# Changing a nanobody against RsbS

The target was RsbS, a negative regulator of sigma-B from Labilithrix luteola.

Target sequence: MDKNAVRKIGQMLLVVVPPDLTDSDIIELRREAVKSARKYASTWVLLDFSEVQICDSYFGRFIHSMSQMAQLVGAEAIVCGLSDAVVETLVDMGLWLEGVRVTLDVDSALALTTKAKK

Starting nanobody sequence, numbered sequentially rather than by an antibody scheme: EVQLVESGGGLVQAGGSLRLSCAASGFTFTILASTWYRQAPGKEREWVAAIFQSGKTRYADSVKGRFTISRDNSKNTVYLQMNSLKPEDTAVYYCNVLAIDEDPYVRNYWGQGTQVTVSS

Computed backbone of the complex, before any changes:
């Protein structure tokens, strides 16, 4: 797993999702995200999917796993950067991101986090 | 308030054509995908066709080459052109929109459906 996949931006933890997500990647990325979110007292976890062009069943499990992790550390998960290819797969698989916070890009996610009261 | 209203259904003979419309009102959100589903009596609802944010389209194998999905963003309307209709296309057709609302949460919006009946 790339060391730069998890970075702090203010109160937000940025998690850059790798193009080819595997079961081991999910475990390692979640572990690093938990460690970093606790270290920085992050209140938001942003999952950046802008590099993901191929999506399979691991994709839905990853979003669910990271959302559960965020809740455990008192943070909220946000998804951004979903390509048409990823949305197409989610529709085909019936994985309706119902109730998941989504923004078009990182800047929109940052705007959302600055509206939250201190 | 978001509303989806389907129209264009009816009775048609096999080999005929129909054009369904799904008009959306109250949409101020980013649309990720617009999809047509259908449900025949006693059967599970099945995915038919989708158009995505970029304009890319997808079709179920059973309708590929016969159905065309399109949209007019100026009217917030999605269309399903159904050609070479078969009795097995008989179903209630539902419009679905997957969108990001203003909070921003992912939401599904459904129409009430329009009946398509294809007689032999």

All structures and effects on binding came from computation, not from experiment.

## I100S and N108V

With I100S and N108V in CDR3, the binder was predicted to hold the target less firmly. I100 had rested against target V102, while N108 had touched target W96 and hydrogen-bonded to E98. Serine offers little nonpolar surface, and valine's side chain cannot hydrogen-bond. Either loss could have mattered, but the variant had no reliable pose to inspect. The starting sequence remained the working design.

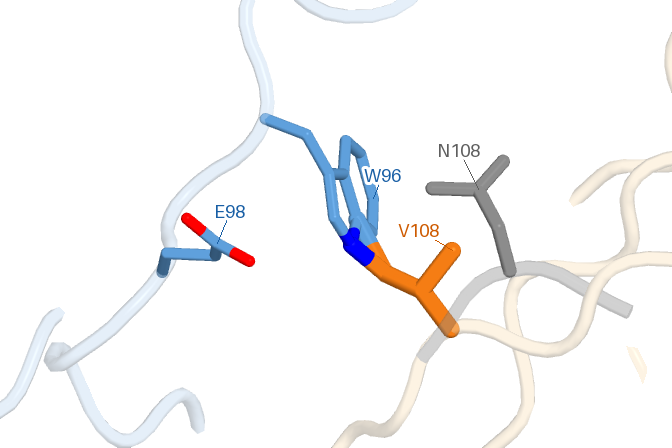
Binder change N108V near target W96 and E98, with the old side chain gray, the new one orange and target residues blue. The close-ups each come from a single predicted structure, whose polar contacts are dashed; the text follows the consensus of the predictions, so the two can differ.

## L98E and I100P

The modeled complex suggested that L98E and I100P greatly loosened binding relative to the working design. In CDR3, L98 had grazed target V87 and V91, and I100 had met V102. Glutamate brought charge toward nonpolar side chains, a plausible penalty, while proline restricted the backbone. The variant's placement was uncertain.

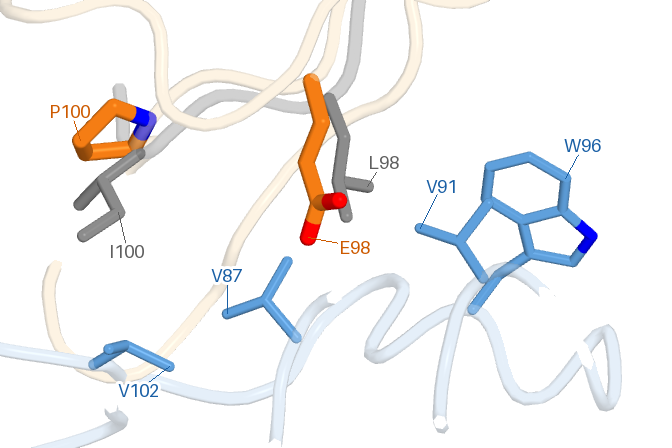
L98E and I100P laid onto the earlier design's pose, with target V87, V91, W96 and V102.

## F52T and R58V

The predicted effect of F52T and R58V, both in CDR2, was unfavorable for binding. F52 had lain across target D84, V87 and E88, and R58 had formed a salt bridge with target D92. Threonine covers less helix surface and valine has no charge, so both contacts may have suffered, though no dependable pose emerged.

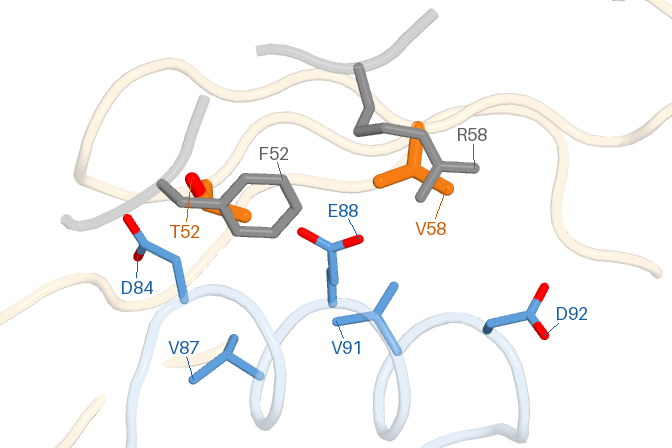
F52T and R58V beside target D84, V87, E88, V91 and D92.

## T35F and I100M

In the model, T35F and I100M rendered the binder far less sticky toward the target. T35 in CDR1 had only brushed target V91, and a phenyl ring may have crowded that spot. Methionine kept position 100 nonpolar but was more flexible than the isoleucine that had met target V102. The new contacts could not be established.

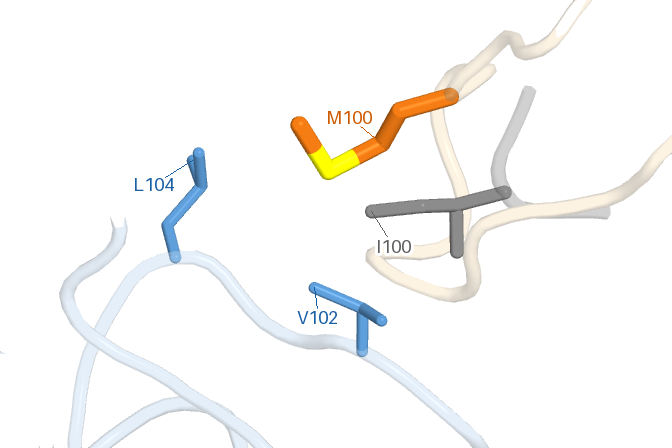
I100M near target V102 and L104.

## F52N and D103S

With F52N and D103S, the binder's predicted hold on the target weakened. Asparagine replaced the ring over target D84, V87 and E88 with a small polar group, probably a poor partner for valine. D103 in CDR3 had made a hydrogen bond involving backbone with target R101. Whether serine kept it was unclear, because the pose was unreliable.

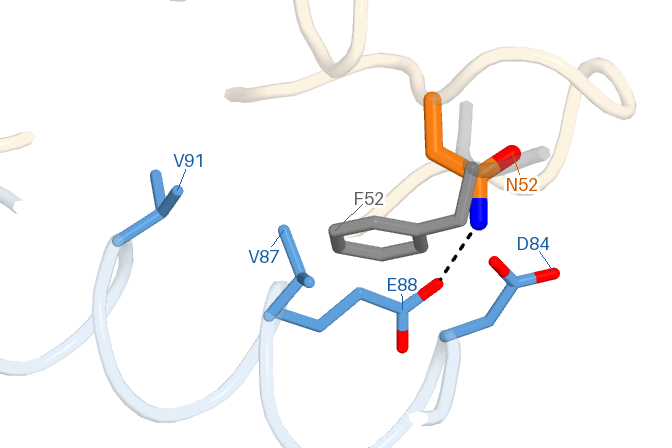
F52N beside target D84, V87, E88 and V91.

## F52I and I100P

The modeled complex suggested that F52I and I100P left binding about the same. I52 still met target D84, V87 and E88, but the binder shifted, and P100 touched target L104 instead of V102.

Binder D103 traded its hydrogen bond to target R101 for a salt bridge with K115. Binder P104 lost its backbone bond to target V102 and gained contact with S108, while binder Y105 left target G99 and reached L112. Gains apparently balanced losses, and neither change was kept.

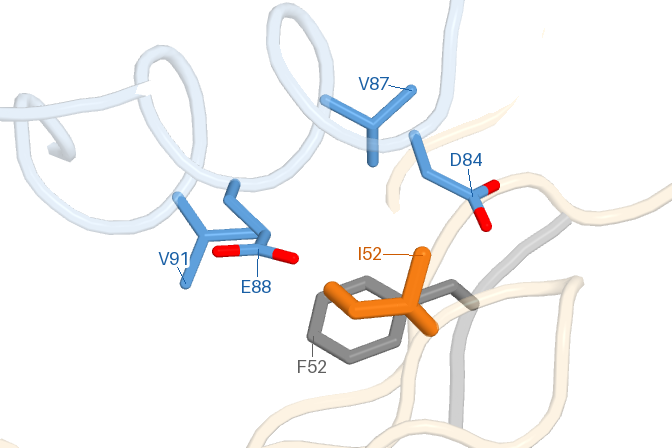
F52I beside target D84, V87, E88 and V91.

## V106A and N108L

The computed effect of V106A and N108L in CDR3 was strongly favorable for binding. V106 had touched target L97 and V102 and made backbone hydrogen bonds with G99 and V100. A106 retained only the V102 contact. Position 108 gave up target W96 and the hydrogen bonds to E98, with leucine settling against V91. Binder L98 also gained contact with target L95.

Better nonpolar packing around target V91 and L95 may have outweighed the lost hydrogen bonds, although neither change was tested alone. This variant became the working design.

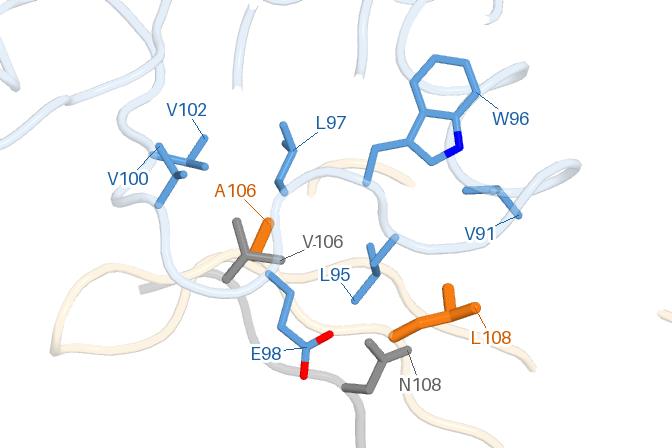
V106A and N108L among target V91, L95, W96, L97, E98, V100 and V102.

## L98D and L108I

L98D and L108I rendered the binder much less sticky in the prediction. Both leucines had pressed against target V91, with L98 also reaching L95. Aspartate is costly to bury on such a surface, and isoleucine branches closer to the backbone than leucine. Either could have spoiled the fit, but no convincing pose was found.

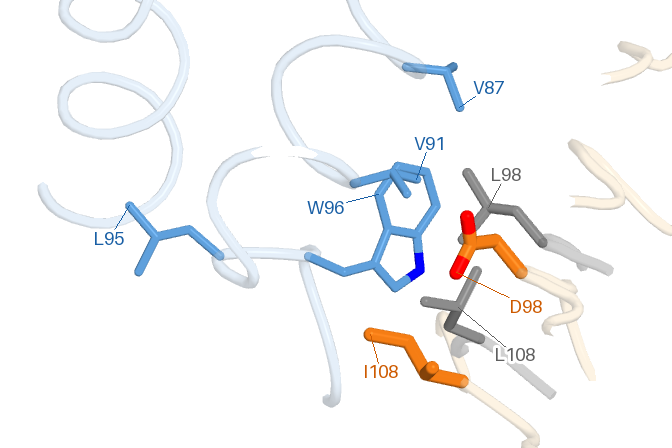
L98D and L108I near target V87, V91, L95 and W96.

## R58Y and A106F

With R58Y and A106F, the binder was expected to hold the target far less firmly. In the working design, R58 formed its salt bridge with target E88, an interaction that neutral tyrosine cannot reproduce. Phenylalanine may also have been too bulky where A106 had met target V102. The pose was too uncertain to check either idea.

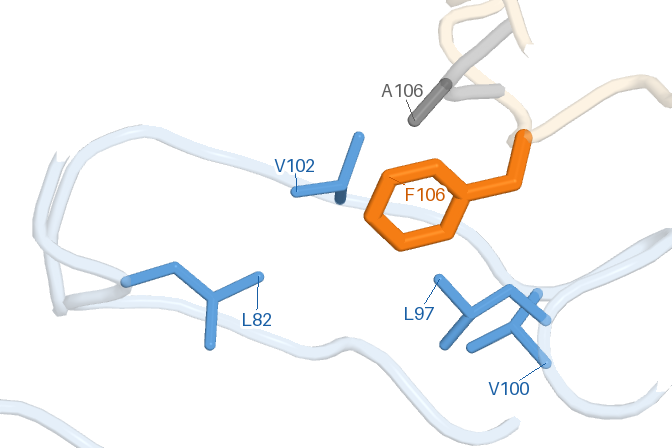
A106F near target L82, L97, V100 and V102.

## L32S and Y105G

The modeling suggested that L32S and Y105G sharply loosened binding. L32 in CDR1 had contacted target V87, and Y105 in CDR3 had lain along target G99, V100 and R101. Both replacements removed packing surface, and glycine probably made the loop more mobile. The variant could not be placed with confidence.

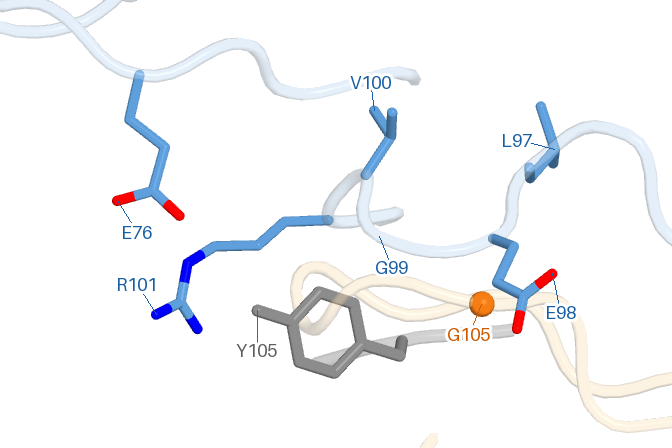
Y105G laid onto the earlier design's pose, with target E76, L97, E98, G99, V100 and R101.

## Q53R and P104I

The predicted effect of Q53R in CDR2 and P104I in CDR3 was unfavorable. R53 touched target L104 as glutamine had. I104 preserved proline's contacts with target R101 and L112 and its backbone bond to V102. The losses lay elsewhere: binder L98 left target L95, and binder D103 lost its bond to target R101. The larger side chains may have nudged neighboring contacts apart.

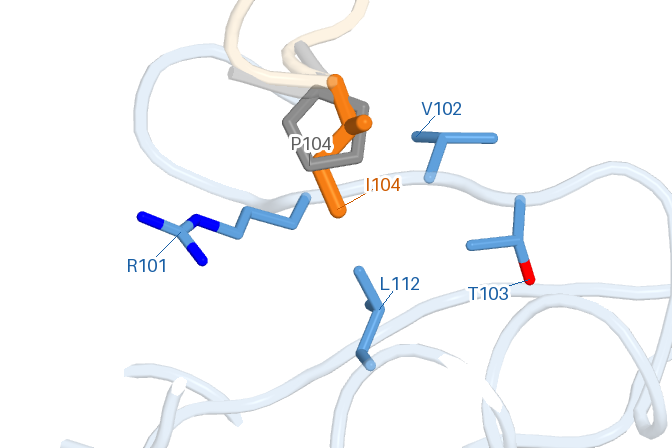
P104I beside target R101, V102, T103 and L112.

## F52I and L108I

F52I and L108I rendered the modeled binder far less sticky. I52 kept target D84 and E88 but lost V87, while I108 left target V91 and only skimmed G94, L95 and E98. Binder L32 also lost target V87, and binder I100 lost target T103.

Binder A106 exchanged target V102 for L97 and backbone bonds with G99 and V100, apparently too little compensation. Since F52I had appeared in a neutral pair, suspicion fell more on L108I, though the surrounding sequence differed.

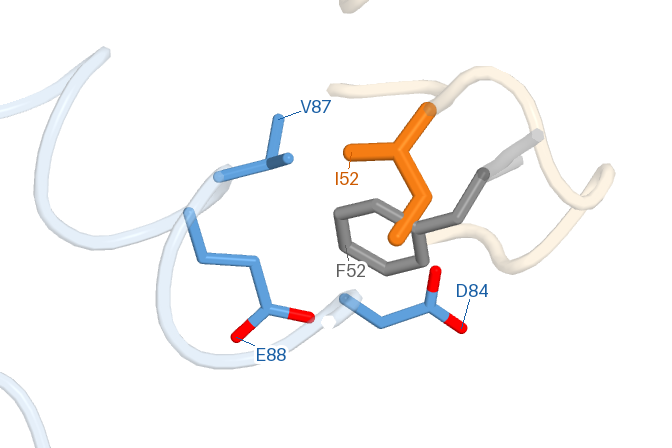
F52I beside target D84, V87 and E88.

## T57I and P104M

With T57I and P104M, the binder was predicted to hold the target about as firmly. Position 57 in CDR2 made no lasting target contact with either side chain. M104 kept the contacts with target R101, V102 and L112 and added T103. Binder K56 gained packing against target D84, while binder L98 lost target L95. These shifts seemed to cancel, and the working design stood.

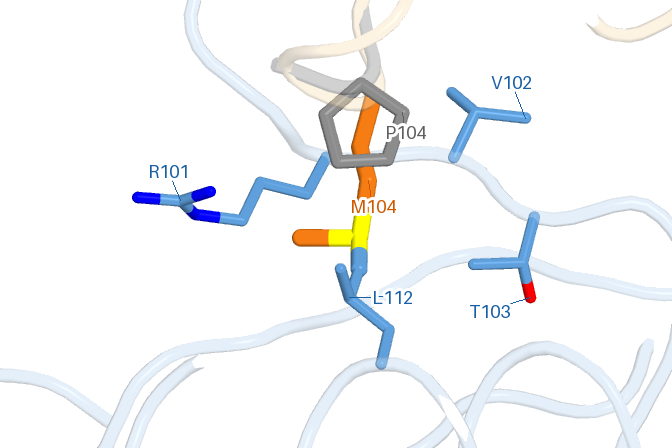
P104M beside target R101, V102, T103 and L112.

## R58K and R107I

The model suggested that R58K and R107I loosened binding greatly. Lysine kept the positive charge that had paired with target E88, but lacks arginine's reach and broad hydrogen-bonding tip. R107 in CDR3 had made only glancing contact with target L95. Without a trustworthy pose, the contacts did not explain so large a drop.

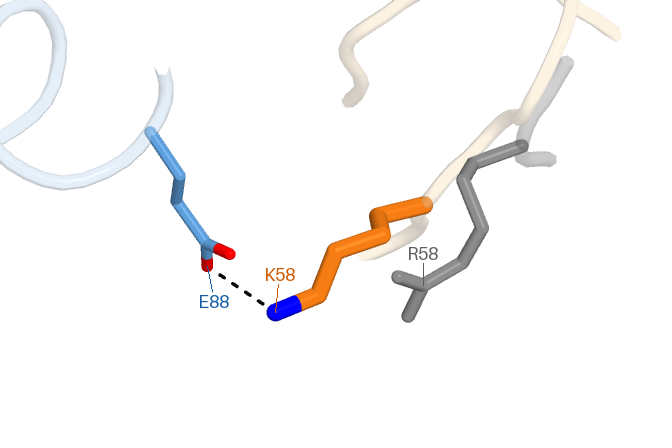
R58K near target E88.

## F52M and D103G

The computed effect of F52M and D103G was strongly unfavorable for binding. Methionine replaced the rigid ring on target D84, V87 and E88 with a flexible chain. Glycine may have unsettled the loop where binder D103 had bonded to target R101. No clear pose was available to separate these possibilities.

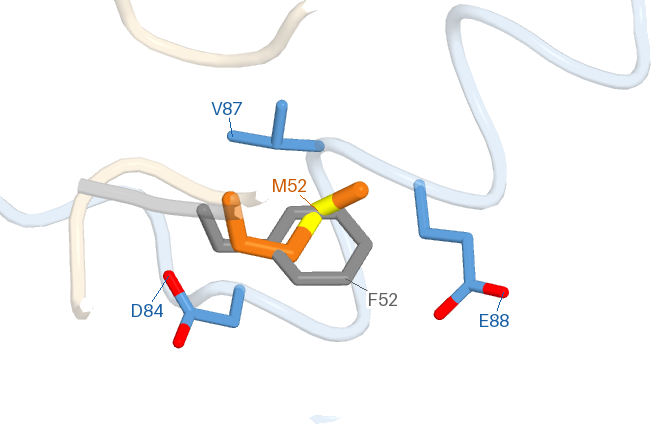
F52M beside target D84, V87 and E88.

## K56T and P104A

K56T and P104A rendered the binder stickier in the prediction. K56 in CDR2 had scarcely reached target D84, whereas T56 hydrogen-bonded to it. A short hydroxyl side chain may have suited that acid better than a long, mobile lysine. A104 kept proline's contacts with target R101 and L112 and the backbone bond to V102. The new hydrogen bond was a plausible source of the gain, but alanine could also have contributed. Both changes entered the working design.

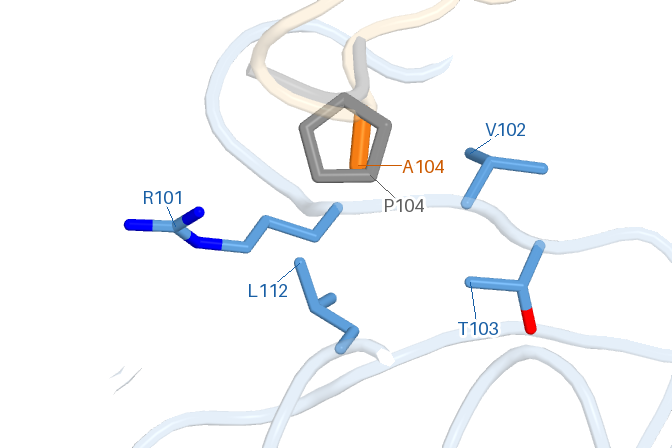
P104A beside target R101, V102, T103 and L112.

## T30R and I100L

With T30R and I100L, the binder's predicted hold was much weaker. T30 in CDR1 had rested on target L104, but arginine found no stable partner. L100 kept target V102 and lost T103. Binder Q53 also left target L104, and binder A104 left target R101. Although binder Y105 gained hydrogen bonds to target E76 and R101, the lost packing apparently mattered more.

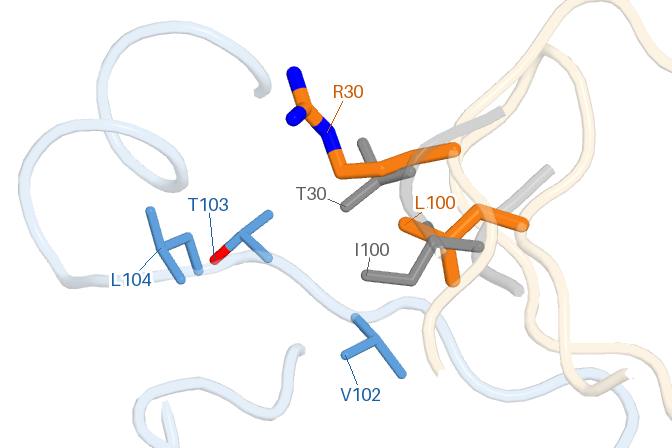
I100L and T30R near target V102, T103 and L104.

## Q53R and L108T

The modeled complex suggested that Q53R and L108T loosened binding. R53 again maintained contact with target L104. T108 touched target W96 instead of V91, and binder L98 lost V91 too. New hydrogen bonds from binder S54 to target D84 and binder Y105 to target E76 did not make up the difference. Uncovering V91 was a likely cost, though Q53R had also appeared in an earlier unfavorable pair.

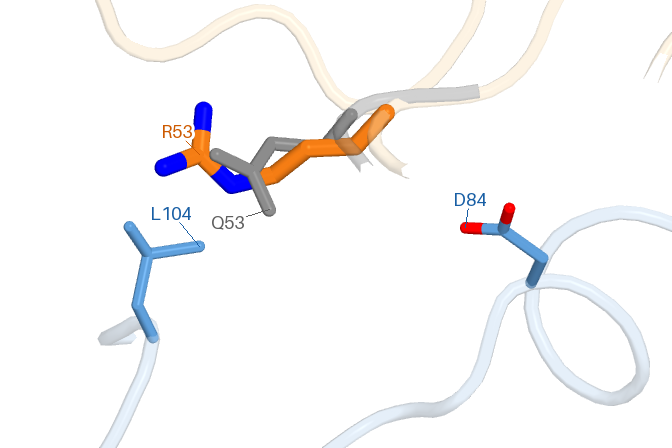
Q53R near target D84 and L104.

## What the predictions favored

The best design carried K56T, P104A, V106A and N108L. It was predicted to bind far better than the starting nanobody, with moderate confidence in its interface.

Final sequence: EVQLVESGGGLVQAGGSLRLSCAASGFTFTILASTWYRQAPGKEREWVAAIFQSGTTRYADSVKGRFTISRDNSKNTVYLQMNSLKPEDTAVYYCNVLAIDEDAYARLYWGQGTQVTVSS

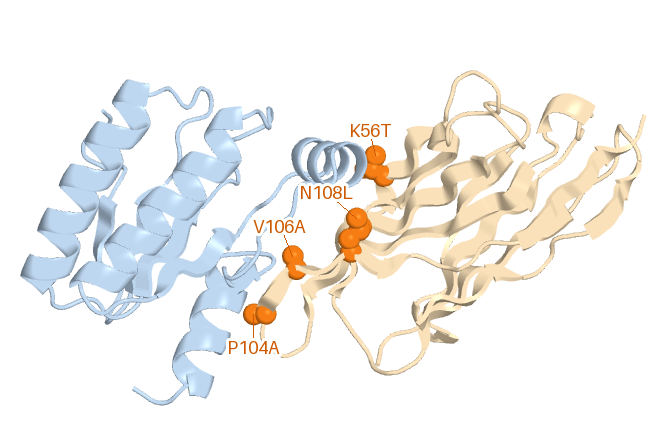
The final complex, with the target pale blue, the binder pale orange and side chains that differ from the start as orange spheres.

On the target's helical surface, the predictions favored nonpolar cover: binder L32 and F52 on V87, and binder L98 and L108 on V91. The neighboring target acids took polar partners, with the hydroxyls of binder S54 and T56 at D84 and binder R58 at E88.

Along target residues 99 to 104, the favored design placed binder Y105 against G99 through R101, binder I100 on V102 and T103, and binder T30 and Q53 on L104. Binder D103 and A104 hydrogen-bonded to target R101 and V102, respectively. Alanine sufficed at binder positions 104 and 106.

Because changes came in pairs, the warnings were tentative. The predictions argued against acids at binder position 98, valine, isoleucine or threonine at 108, polar residues at 52, an aromatic ring at 35 or 106, arginine at 30 or 53, and replacing R58, D103 or Y105. Above all, they disfavored giving up close packing on target V87 and V91, even in exchange for extra hydrogen bonds.